Student: The target is a TIGR03118 family protein from Actinomycetes.

Target sequence: MATGPDTGFVNPFATGDPIDPANPGSGKHARPGDPAPFNLVTTGDRVFVTYAVTKAAEDSADGTDFDASEEDSLDAEREVAVGDRPDRGKVAEFDWGGVRVLDDGGRLNAPWGLAIAPANFGALSGSILVGNFGGAGHIAAFDDTTGTFIDYVRDESGAVLGIEWLWGLLFGNGESLGDSNSLYFTAGPADEKDGVFGRLRAAN

Starting nanobody, numbered sequentially like the target: QVQLQESGGGLVQAGGSLRLSCAVSGIIFSLYVMYWYRQAPGKQRELVAIINIESDTLYADSAKGRFTISRDNTKNTVYLQMDNLKPEDTAVYYCNARNPRRSYWGQGTQVTVSS

A model of the two together, with the target as the first chain:
């Protein structure tokens, strides 16, 4: 049986040879250019993996090693040049029923942070919010039921919100972890020493 | 100046156990997601396990139920406890430290499981 509570992780975006040809449920080897695990995000009992597109590791002896980093993302200028469709990442959710891939339409750009919006977060209530570290740092919202893109988080003017070098996303819990209607984020251009902590509230 | 140093590999009989360690310096360890990968001769490398900064874990199908990833932020070290080893677990095991900007790899430690 390929599913159940003790079903292990399989990279659904790997395109190389089968890991175990006798057991198709074991998945495939990843190759350079495949999305590879970038961040593991847990919220409640839910488990998500974000993926960044890879390239061959610089010092790979036979070219089969890969690396996932922000260097595989598009900068903001190139992101715009491709119509905000950088196609540089994926997000999947893993649970009892297997794996579900968000239908991102090529909108992800080295995604790292992820949070579930509360019921009173305006038009994006209850959505899965995915923060792109790459590009302009857009936050894409996905319908939790269908996995399809809804919209980006927008500022008060209605423009798409961008947070340069966006890292983590978190909603408060109404107690020690802050206001439950506020989206908290971390961002930073340098090694973790220069991080910024910020807050966003829904206008409605 | 970032260093990831794996240790604990070696030769073990099938059914045996090994504990791999990866000591990390040159980064703020508690802020990195840690990974174990492995690469068998003639094969591409593959993910074994992930542990995030909150110590939540995820395991590849081949490792689930037999391997346990853990971390000790006071020692800047990630571990892989490998139980019930099989010959197909023979590989070089690499640790990997990752945040959105950086990906650092160790040099690997050889695990050989004999029948």
């Amino acid at each position: 049986m390929a599913t159940g509570p003790d079903t292990g992780f399989v990279n659904p975006f790997a395109t190389g040879d089968p890991i175990d040809p006798a057991n198709p449920g074991s998945g495939k080897h990843a190759r350079p250019g495949d999305p590879a695990p970038f961040n593991l995000v847990t919220t409640g009992d839910r488990v998500f993996v974000t993926y960044a597109v890879t390239k061959a590791a610089e010092d790979s002896a036979d070219g089969t090693d890969f690396d996932a980093s922000e260097e595989d993302s598009l900068d903001a200028e190139r992101e715009v040049a491709v119509g905000d469709r950088p196609d540089r990442g994926k997000v999947a959710e893993f649970d009892w029923g297997g794996v579900r891939v968000l239908d991102d339409g090529g909108r992800l750009n080295a995604p790292w942070g992820l949070a579930i919006a509360p019921a009173n977060f305006g038009a994006l209530s209850g959505s899965i919010l995915v923060g792109n570290f790459g590009g302009a740092g857009h936050i894409a919202a996905f319908d939790d039921t269908t996995g399809t893109f809804i919209d980006y988080v927008r500022d008060e003017s209605g423009a798409v919100l961008g947070i340069e070098w966006l890292w983590g996303l978190l909603f408060g819990n109404g107690e020690s972890l802050g206001d439950s209607n506020s989206l908290y984020f971390t961002a930073g251009p340098a090694d973790e020493k220069d991080g910024v902590f910020g807050r966003l509230r829904a206008a409605n | 100046q970032v260093q990831l140093q794996e240790s604990g590999g070696g030769l073990v009989q099938a059914g045996g156990s090994l504990r791999l360690s990866c000591a990390v310096s040159g980064i703020i360890f508690s802020l990195y997601v840690m990974y174990w990968y492995r690469q068998a001769p003639g094969k591409q490398r593959e993910l074994v396990a992930i542990i995030n900064i909150e110590s939540d874990t995820l395991y590849a199908d081949s490792a689930k139920g037999r391997f346990t990833i853990s971390r000790d932020n006071t020692k800047n070290t990630v571990y892989l406890q490998m139980d019930n080893l099989k010959p197909e677990d023979t590989a070089v095991y690499y640790c990997n430290a990752r945040n959105p900007r950086r990906s650092y790899w160790g040099q690997g430690t050889q695990v050989t499981v004999s029948s």

Tutor: All structures and binding effects here are computed predictions, not experimental measurements.

Student: The first trial makes p.Val33Phe and p.Tyr35Phe in CDR1. What happens?

Tutor: The pair is predicted to weaken binding greatly. Binder position 33 still rests against target Trp112 and now reaches Asn39. Phe35 lacks tyrosine's hydroxyl and loses the hydrogen bond to the target's Phe38 backbone. Binder Asn52 also stops packing against target Leu40, so the larger ring at 33 may disturb the fit, though neither substitution is tested alone.

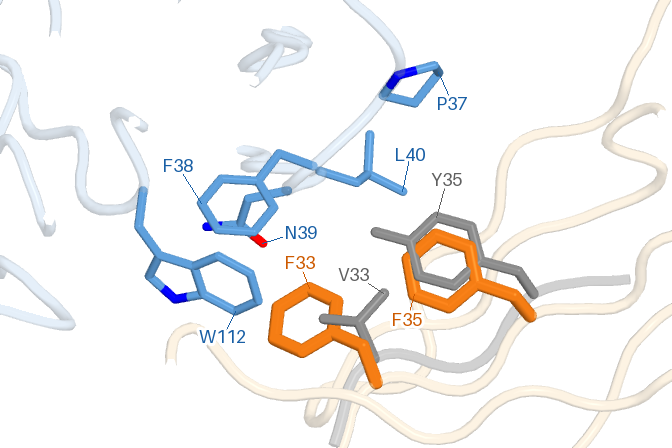
The substitutions p.Val33Phe and p.Tyr35Phe appear near target Phe38, Asn39 and Trp112, with old side chains gray, new ones orange and target residues blue. Here and below, any dashes link polar atoms that lie close in one sampled model; only those that persist from model to model count as bonds in the text.

Student: What about p.Asp56Leu in CDR2 with p.Arg98Gly in CDR3?

Tutor: This variant is expected to be a much weaker binder, and it has no reliable docked structure. In the starting design, Asp56 hydrogen-bonds to target Thr42, while Arg98 bonds to the target's Pro37 backbone and lies against Phe38 and Ala68. Glycine removes that long side chain entirely, a plausible cost.

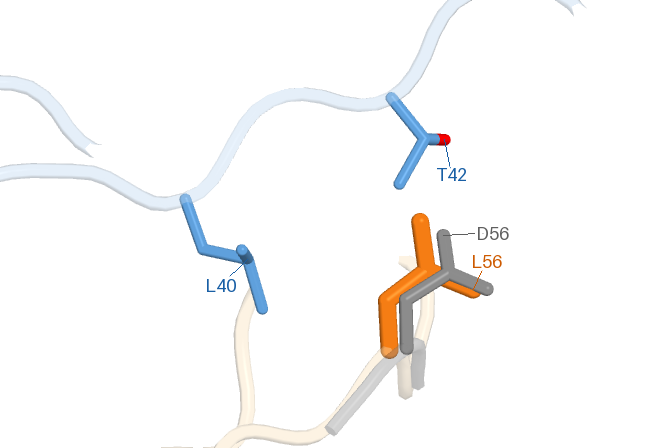
The substitution p.Asp56Leu is shown with target Leu40 and Thr42.

Student: And p.Ile53Met with p.Asp56Gly, both in CDR2?

Tutor: Together they are predicted to strengthen binding, and this becomes the best design so far. Neither residue at 53 keeps steady contact with the target. Gly56 gives up the hydrogen bond to target Thr42, but binder Asn52 forms one instead, while binder Gln39 loses its bond to target Asp65. Glycine may let the loop settle better, although Met53 could contribute.

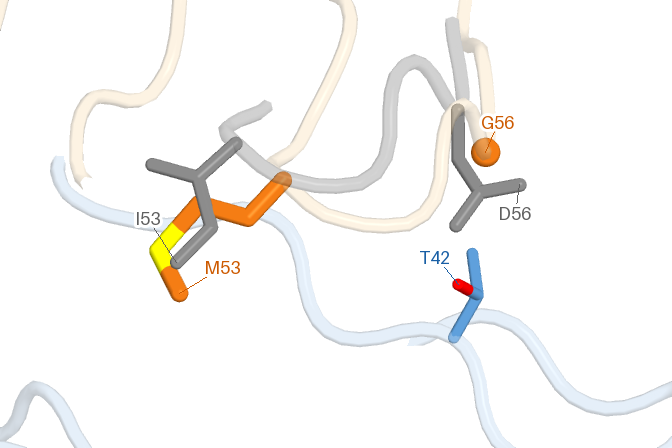
The substitutions p.Asp56Gly and p.Ile53Met are shown with target Thr42.

Student: Building on that, what does p.Leu31Arg do in CDR1?

Tutor: The result is expected to be a stronger binder, so Arg31 is carried forward. Leucine packed against target Glu192, whereas arginine only grazes it, and binder Arg101 loses contact with target Trp165. These contacts don't explain the gain. A positive charge may simply suit the acidic neighborhood of target Asp191 and Glu192.

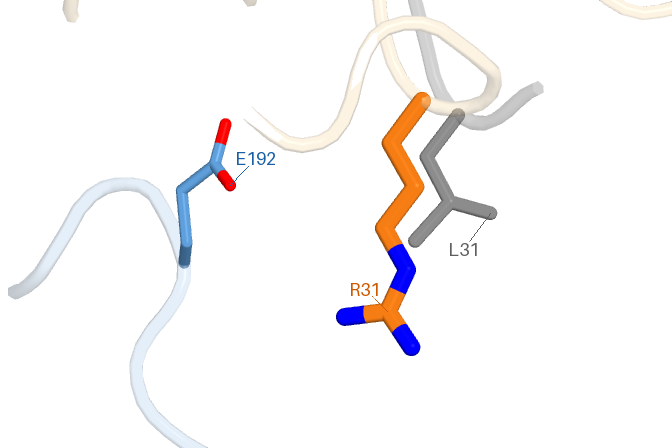
The substitution p.Leu31Arg is shown with target Glu192.

Student: How do p.Ser55Glu in CDR2 and p.Arg98Asn in CDR3 fare?

Tutor: They are predicted to weaken binding relative to the best design so far. Either residue at 55 merely brushes target Met1. Arg98, however, was lying against target Phe38, Ala68 and Trp112 and hydrogen-bonding to the backbone of Ala68 and Ser69. Asparagine keeps only faint contact, which suggests that arginine's reach matters.

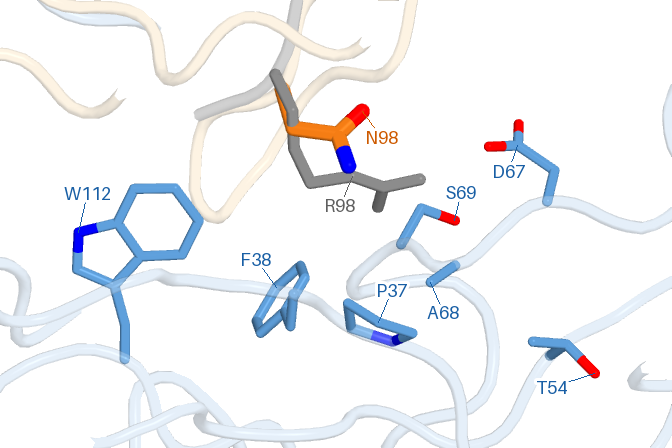
The substitution p.Arg98Asn is shown with target Phe38, Ala68, Ser69 and Trp112.

Student: What comes of p.Ile28Asp in CDR1 with p.Arg101Ser in CDR3?

Tutor: Predicted binding is about the same, and neither is kept. Ile28 packed against target Glu192 and bonded to it through its backbone; aspartate has no lasting contact. Ser101 loses arginine's packing and backbone bond at target Pro189, but stays against Phe133 and touches Ala190. The lost contacts may be dispensable, or opposing effects may cancel.

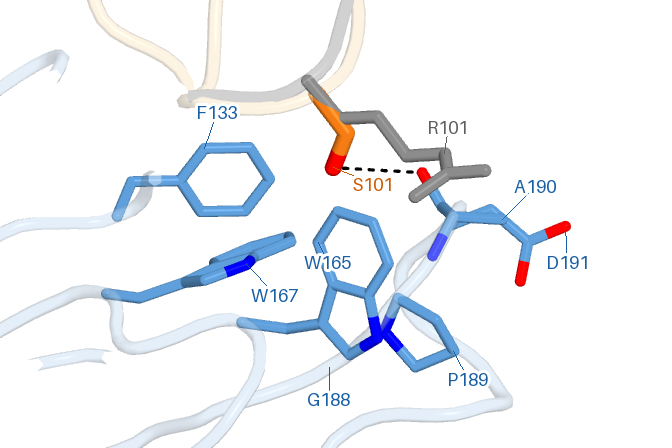
The substitution p.Arg101Ser is shown with target Phe133, Pro189 and Ala190.

Student: Next is p.Gly56Ala in CDR2 with p.Pro100Leu in CDR3.

Tutor: That is expected to be a far weaker binder, with no dependable placement on the target. Gly56 only skimmed target Leu40 and Thr42, while Pro100 nestled against target Trp112, Phe133 and Trp167. Proline's compact ring suits aromatic surfaces and stiffens a loop, so leucine may spoil both fit and shape. Alanine could also restrict CDR2.

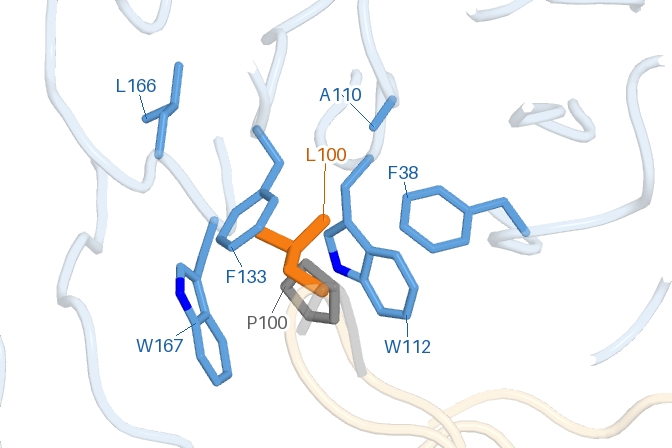
The substitution p.Pro100Leu is laid onto the earlier design's pose beside target Trp112, Phe133 and Trp167.

Student: What about p.Tyr35Gly in CDR1 and p.Tyr104Met in CDR3?

Tutor: Binding is predicted to be essentially unchanged, so the best design so far stands. Gly35 loses the hydrogen bond to the target's Phe38 backbone, and Met104 loses a marginal contact with target Asp191. That bond therefore seems dispensable, which shifts suspicion in the first trial toward binder Phe33.

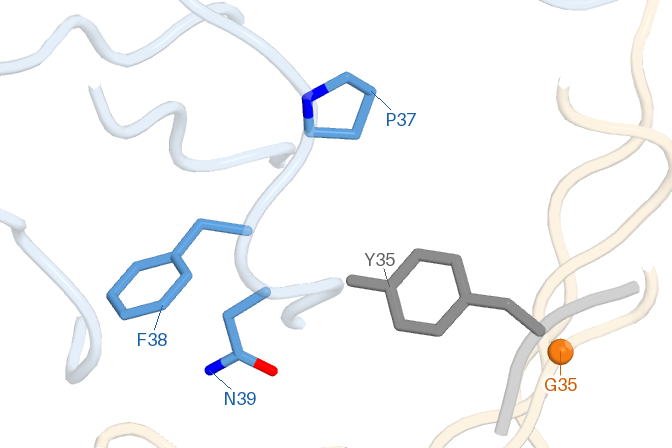
The substitution p.Tyr35Gly is shown with target Pro37, Phe38 and Asn39.

Student: And p.Tyr59His in CDR2 with p.Arg101Lys in CDR3?

Tutor: The variant is expected to bind about as well and is not adopted. His59 keeps the backbone-to-backbone hydrogen bond with target Phe9, which needs no particular side chain. Lys101 still lies against target Phe133 and Pro189 but drops the bond to Pro189's backbone, apparently at little cost.

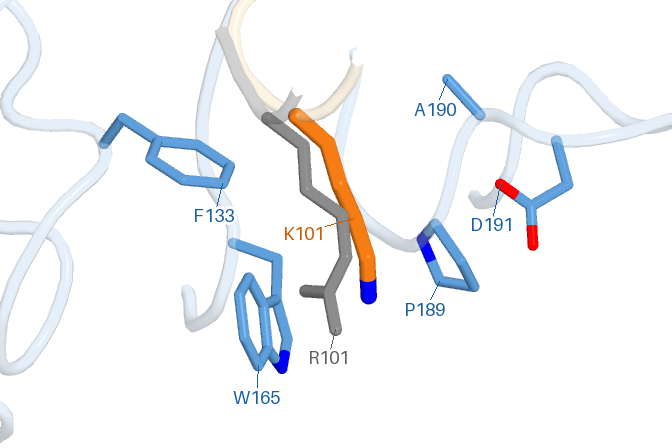
The substitution p.Arg101Lys is shown with target Phe133 and Pro189.

Student: What happens with p.Arg101Ser and p.Ser103Ile, both in CDR3?

Tutor: This pair is predicted to strengthen binding and becomes the best design so far. Ser101 lets go of target Pro189 but keeps Phe133. Ile103 loses serine's bond to the target's Ala68 backbone and still packs against Ser69 and Glu70, now with more nonpolar surface. Elsewhere, binder Leu58 gains contact with target Phe94, binder Gln44 bonds to the target's Thr64 backbone, and binder Arg98 leaves target Ala68. Ser101 brought no gain alongside Asp28, which hints at Ile103 without isolating it.

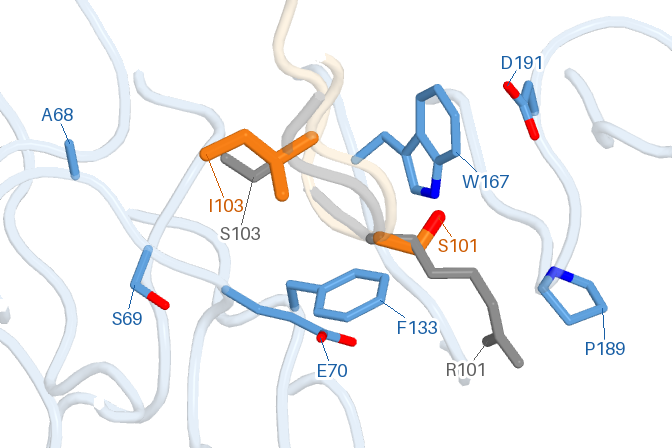
The substitutions p.Arg101Ser and p.Ser103Ile are shown with target Ser69, Glu70, Phe133 and Pro189.

Student: From there, how do p.Leu58Asp in CDR2 and p.Ile103Val in CDR3 do?

Tutor: They are predicted to weaken binding sharply, leaving no trustworthy complex. Leu58 sat among target Pro5, Phe9, Leu40 and Phe94, a hydrophobic patch where burying a charge should be costly. That seems likelier to matter than trimming Ile103 beside target Ser69 and Glu70, though the effects aren't separated.

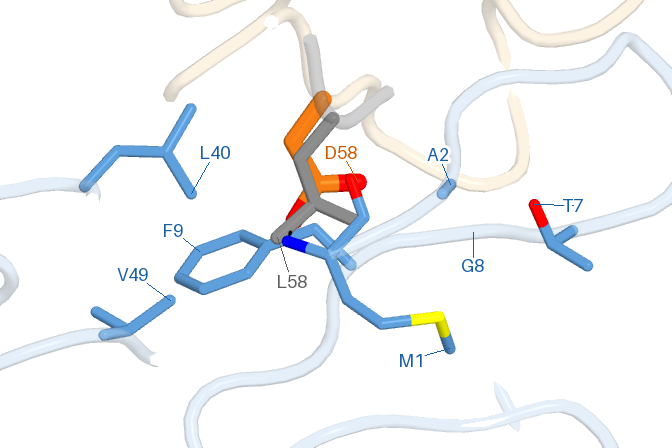
The substitution p.Leu58Asp is shown with target Phe9, Leu40 and Val49.

Student: What about p.Ile50Phe in CDR2 with p.Asn99Ile in CDR3?

Tutor: The outcome is expected to be a much weaker binder. Phe50 keeps isoleucine's contact with target Leu40 and adds Val49, but Ile99 loses asparagine's packing against target Trp167. The binder's framework also loses contacts, including Arg45's salt bridge to target Asp59. The added bulk may shift the whole nanobody.

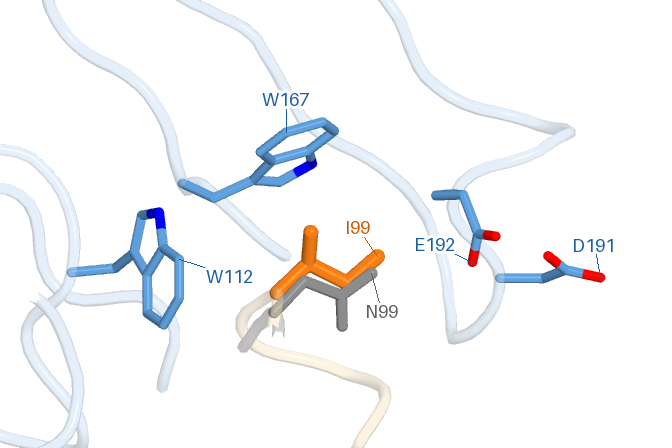
The substitution p.Asn99Ile is shown with target Trp112, Trp167 and Glu192.

Student: And p.Val33Tyr in CDR1 with p.Asn99Val in CDR3?

Tutor: A large drop in binding is predicted, and the docking is uncertain. Val33 was resting against target Trp112, and Asn99 against target Trp167. An aromatic ring may crowd position 33, and a branched side chain may fit poorly at 99. Both ideas match earlier trials, but each substitution had a partner.

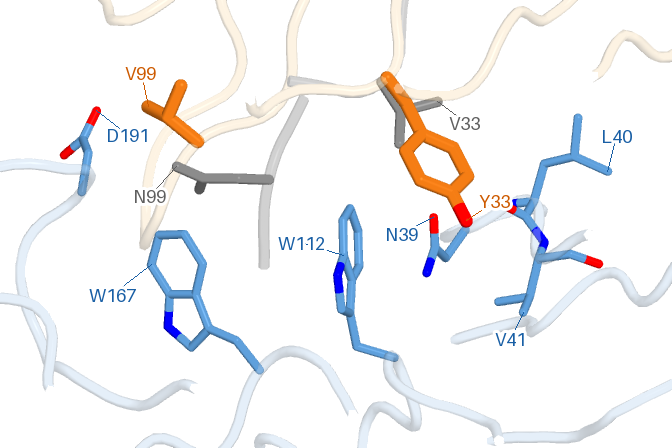
The substitutions p.Val33Tyr and p.Asn99Val are laid onto the earlier design's pose near target Trp112 and Trp167.

Student: How about p.Ile50Tyr in CDR2 with p.Tyr104His in CDR3?

Tutor: These are predicted to weaken binding severely, with no convincing arrangement of the complex. Tyr104 had no steady target contact, whereas Ile50 packed against target Leu40. As with phenylalanine, a ring at 50 is probably too bulky.

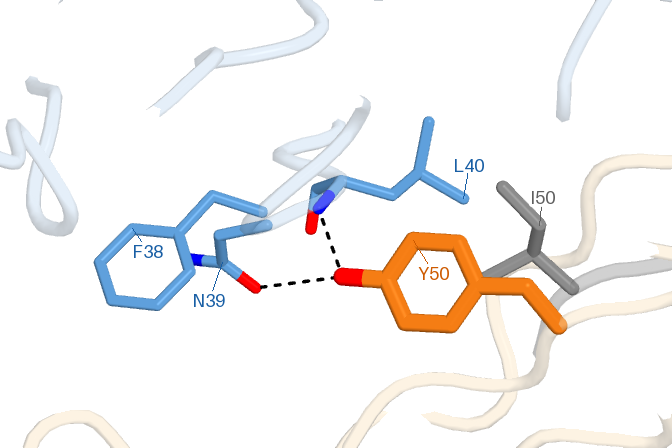
The substitution p.Ile50Tyr is shown with target Phe38, Asn39 and Leu40.

Student: What does p.Asn52Leu do in CDR2?

Tutor: On its own, it is expected to make a far weaker binder, whose position cannot be modelled reliably. Asn52 packed against target Leu40 and hydrogen-bonded to both its backbone and Thr42. Leucine is similar in size but cannot make those side-chain bonds, so the amide is probably what counts.

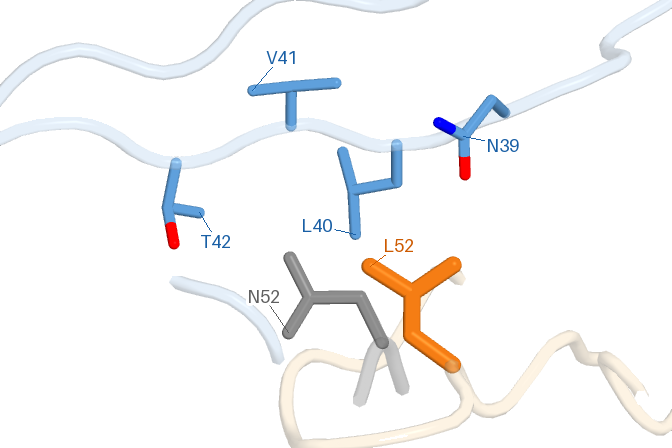
The substitution p.Asn52Leu is shown with target Leu40 and Thr42.

Student: Which design comes out best overall?

Tutor: The one carrying p.Leu31Arg, p.Ile53Met, p.Asp56Gly, p.Arg101Ser and p.Ser103Ile. It is expected to be a much stronger binder than the starting nanobody, and its interface is confidently predicted.

Final sequence: QVQLQESGGGLVQAGGSLRLSCAVSGIIFSRYVMYWYRQAPGKQRELVAIINMESGTLYADSAKGRFTISRDNTKNTVYLQMDNLKPEDTAVYYCNARNPSRIYWGQGTQVTVSS

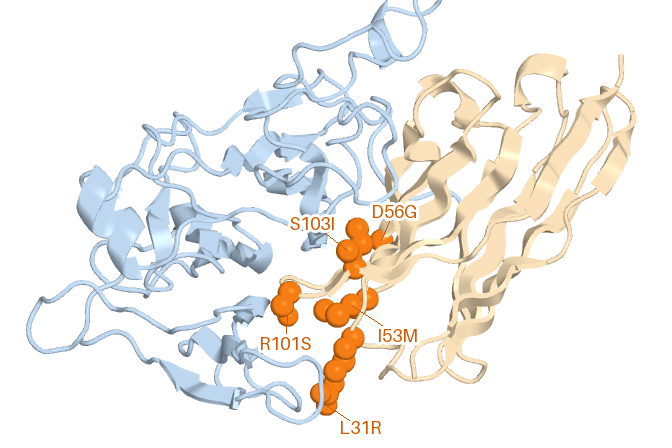
The final complex is shown with the target pale blue, the binder pale orange and the side chains that differ from the start as orange spheres.

Student: So what does this target want from a binder?

Tutor: The predictions favor an amide at binder position 52, bonding to target Leu40 and Thr42, and aliphatic side chains at 50 and 58 on the hydrophobic patch around Leu40. Against the target's Phe38, Trp112, Phe133 and Trp167, they favor small Val33, long Arg98, Asn99 and compact Pro100. Arg31 helps near target Glu192, and the final model has it bonding to that residue's backbone. Gly56 with Met53, and Ile103 with Ser101, are favored as pairs, while binder positions 28, 35, 59 and 101 appear tolerant.

The clearest thing to avoid is leucine at 52. Paired substitutions also argue, less firmly, against aromatic rings at 33 or 50, a negative charge at 58, a shorter side chain at 98, branched residues at 99 and leucine at 100.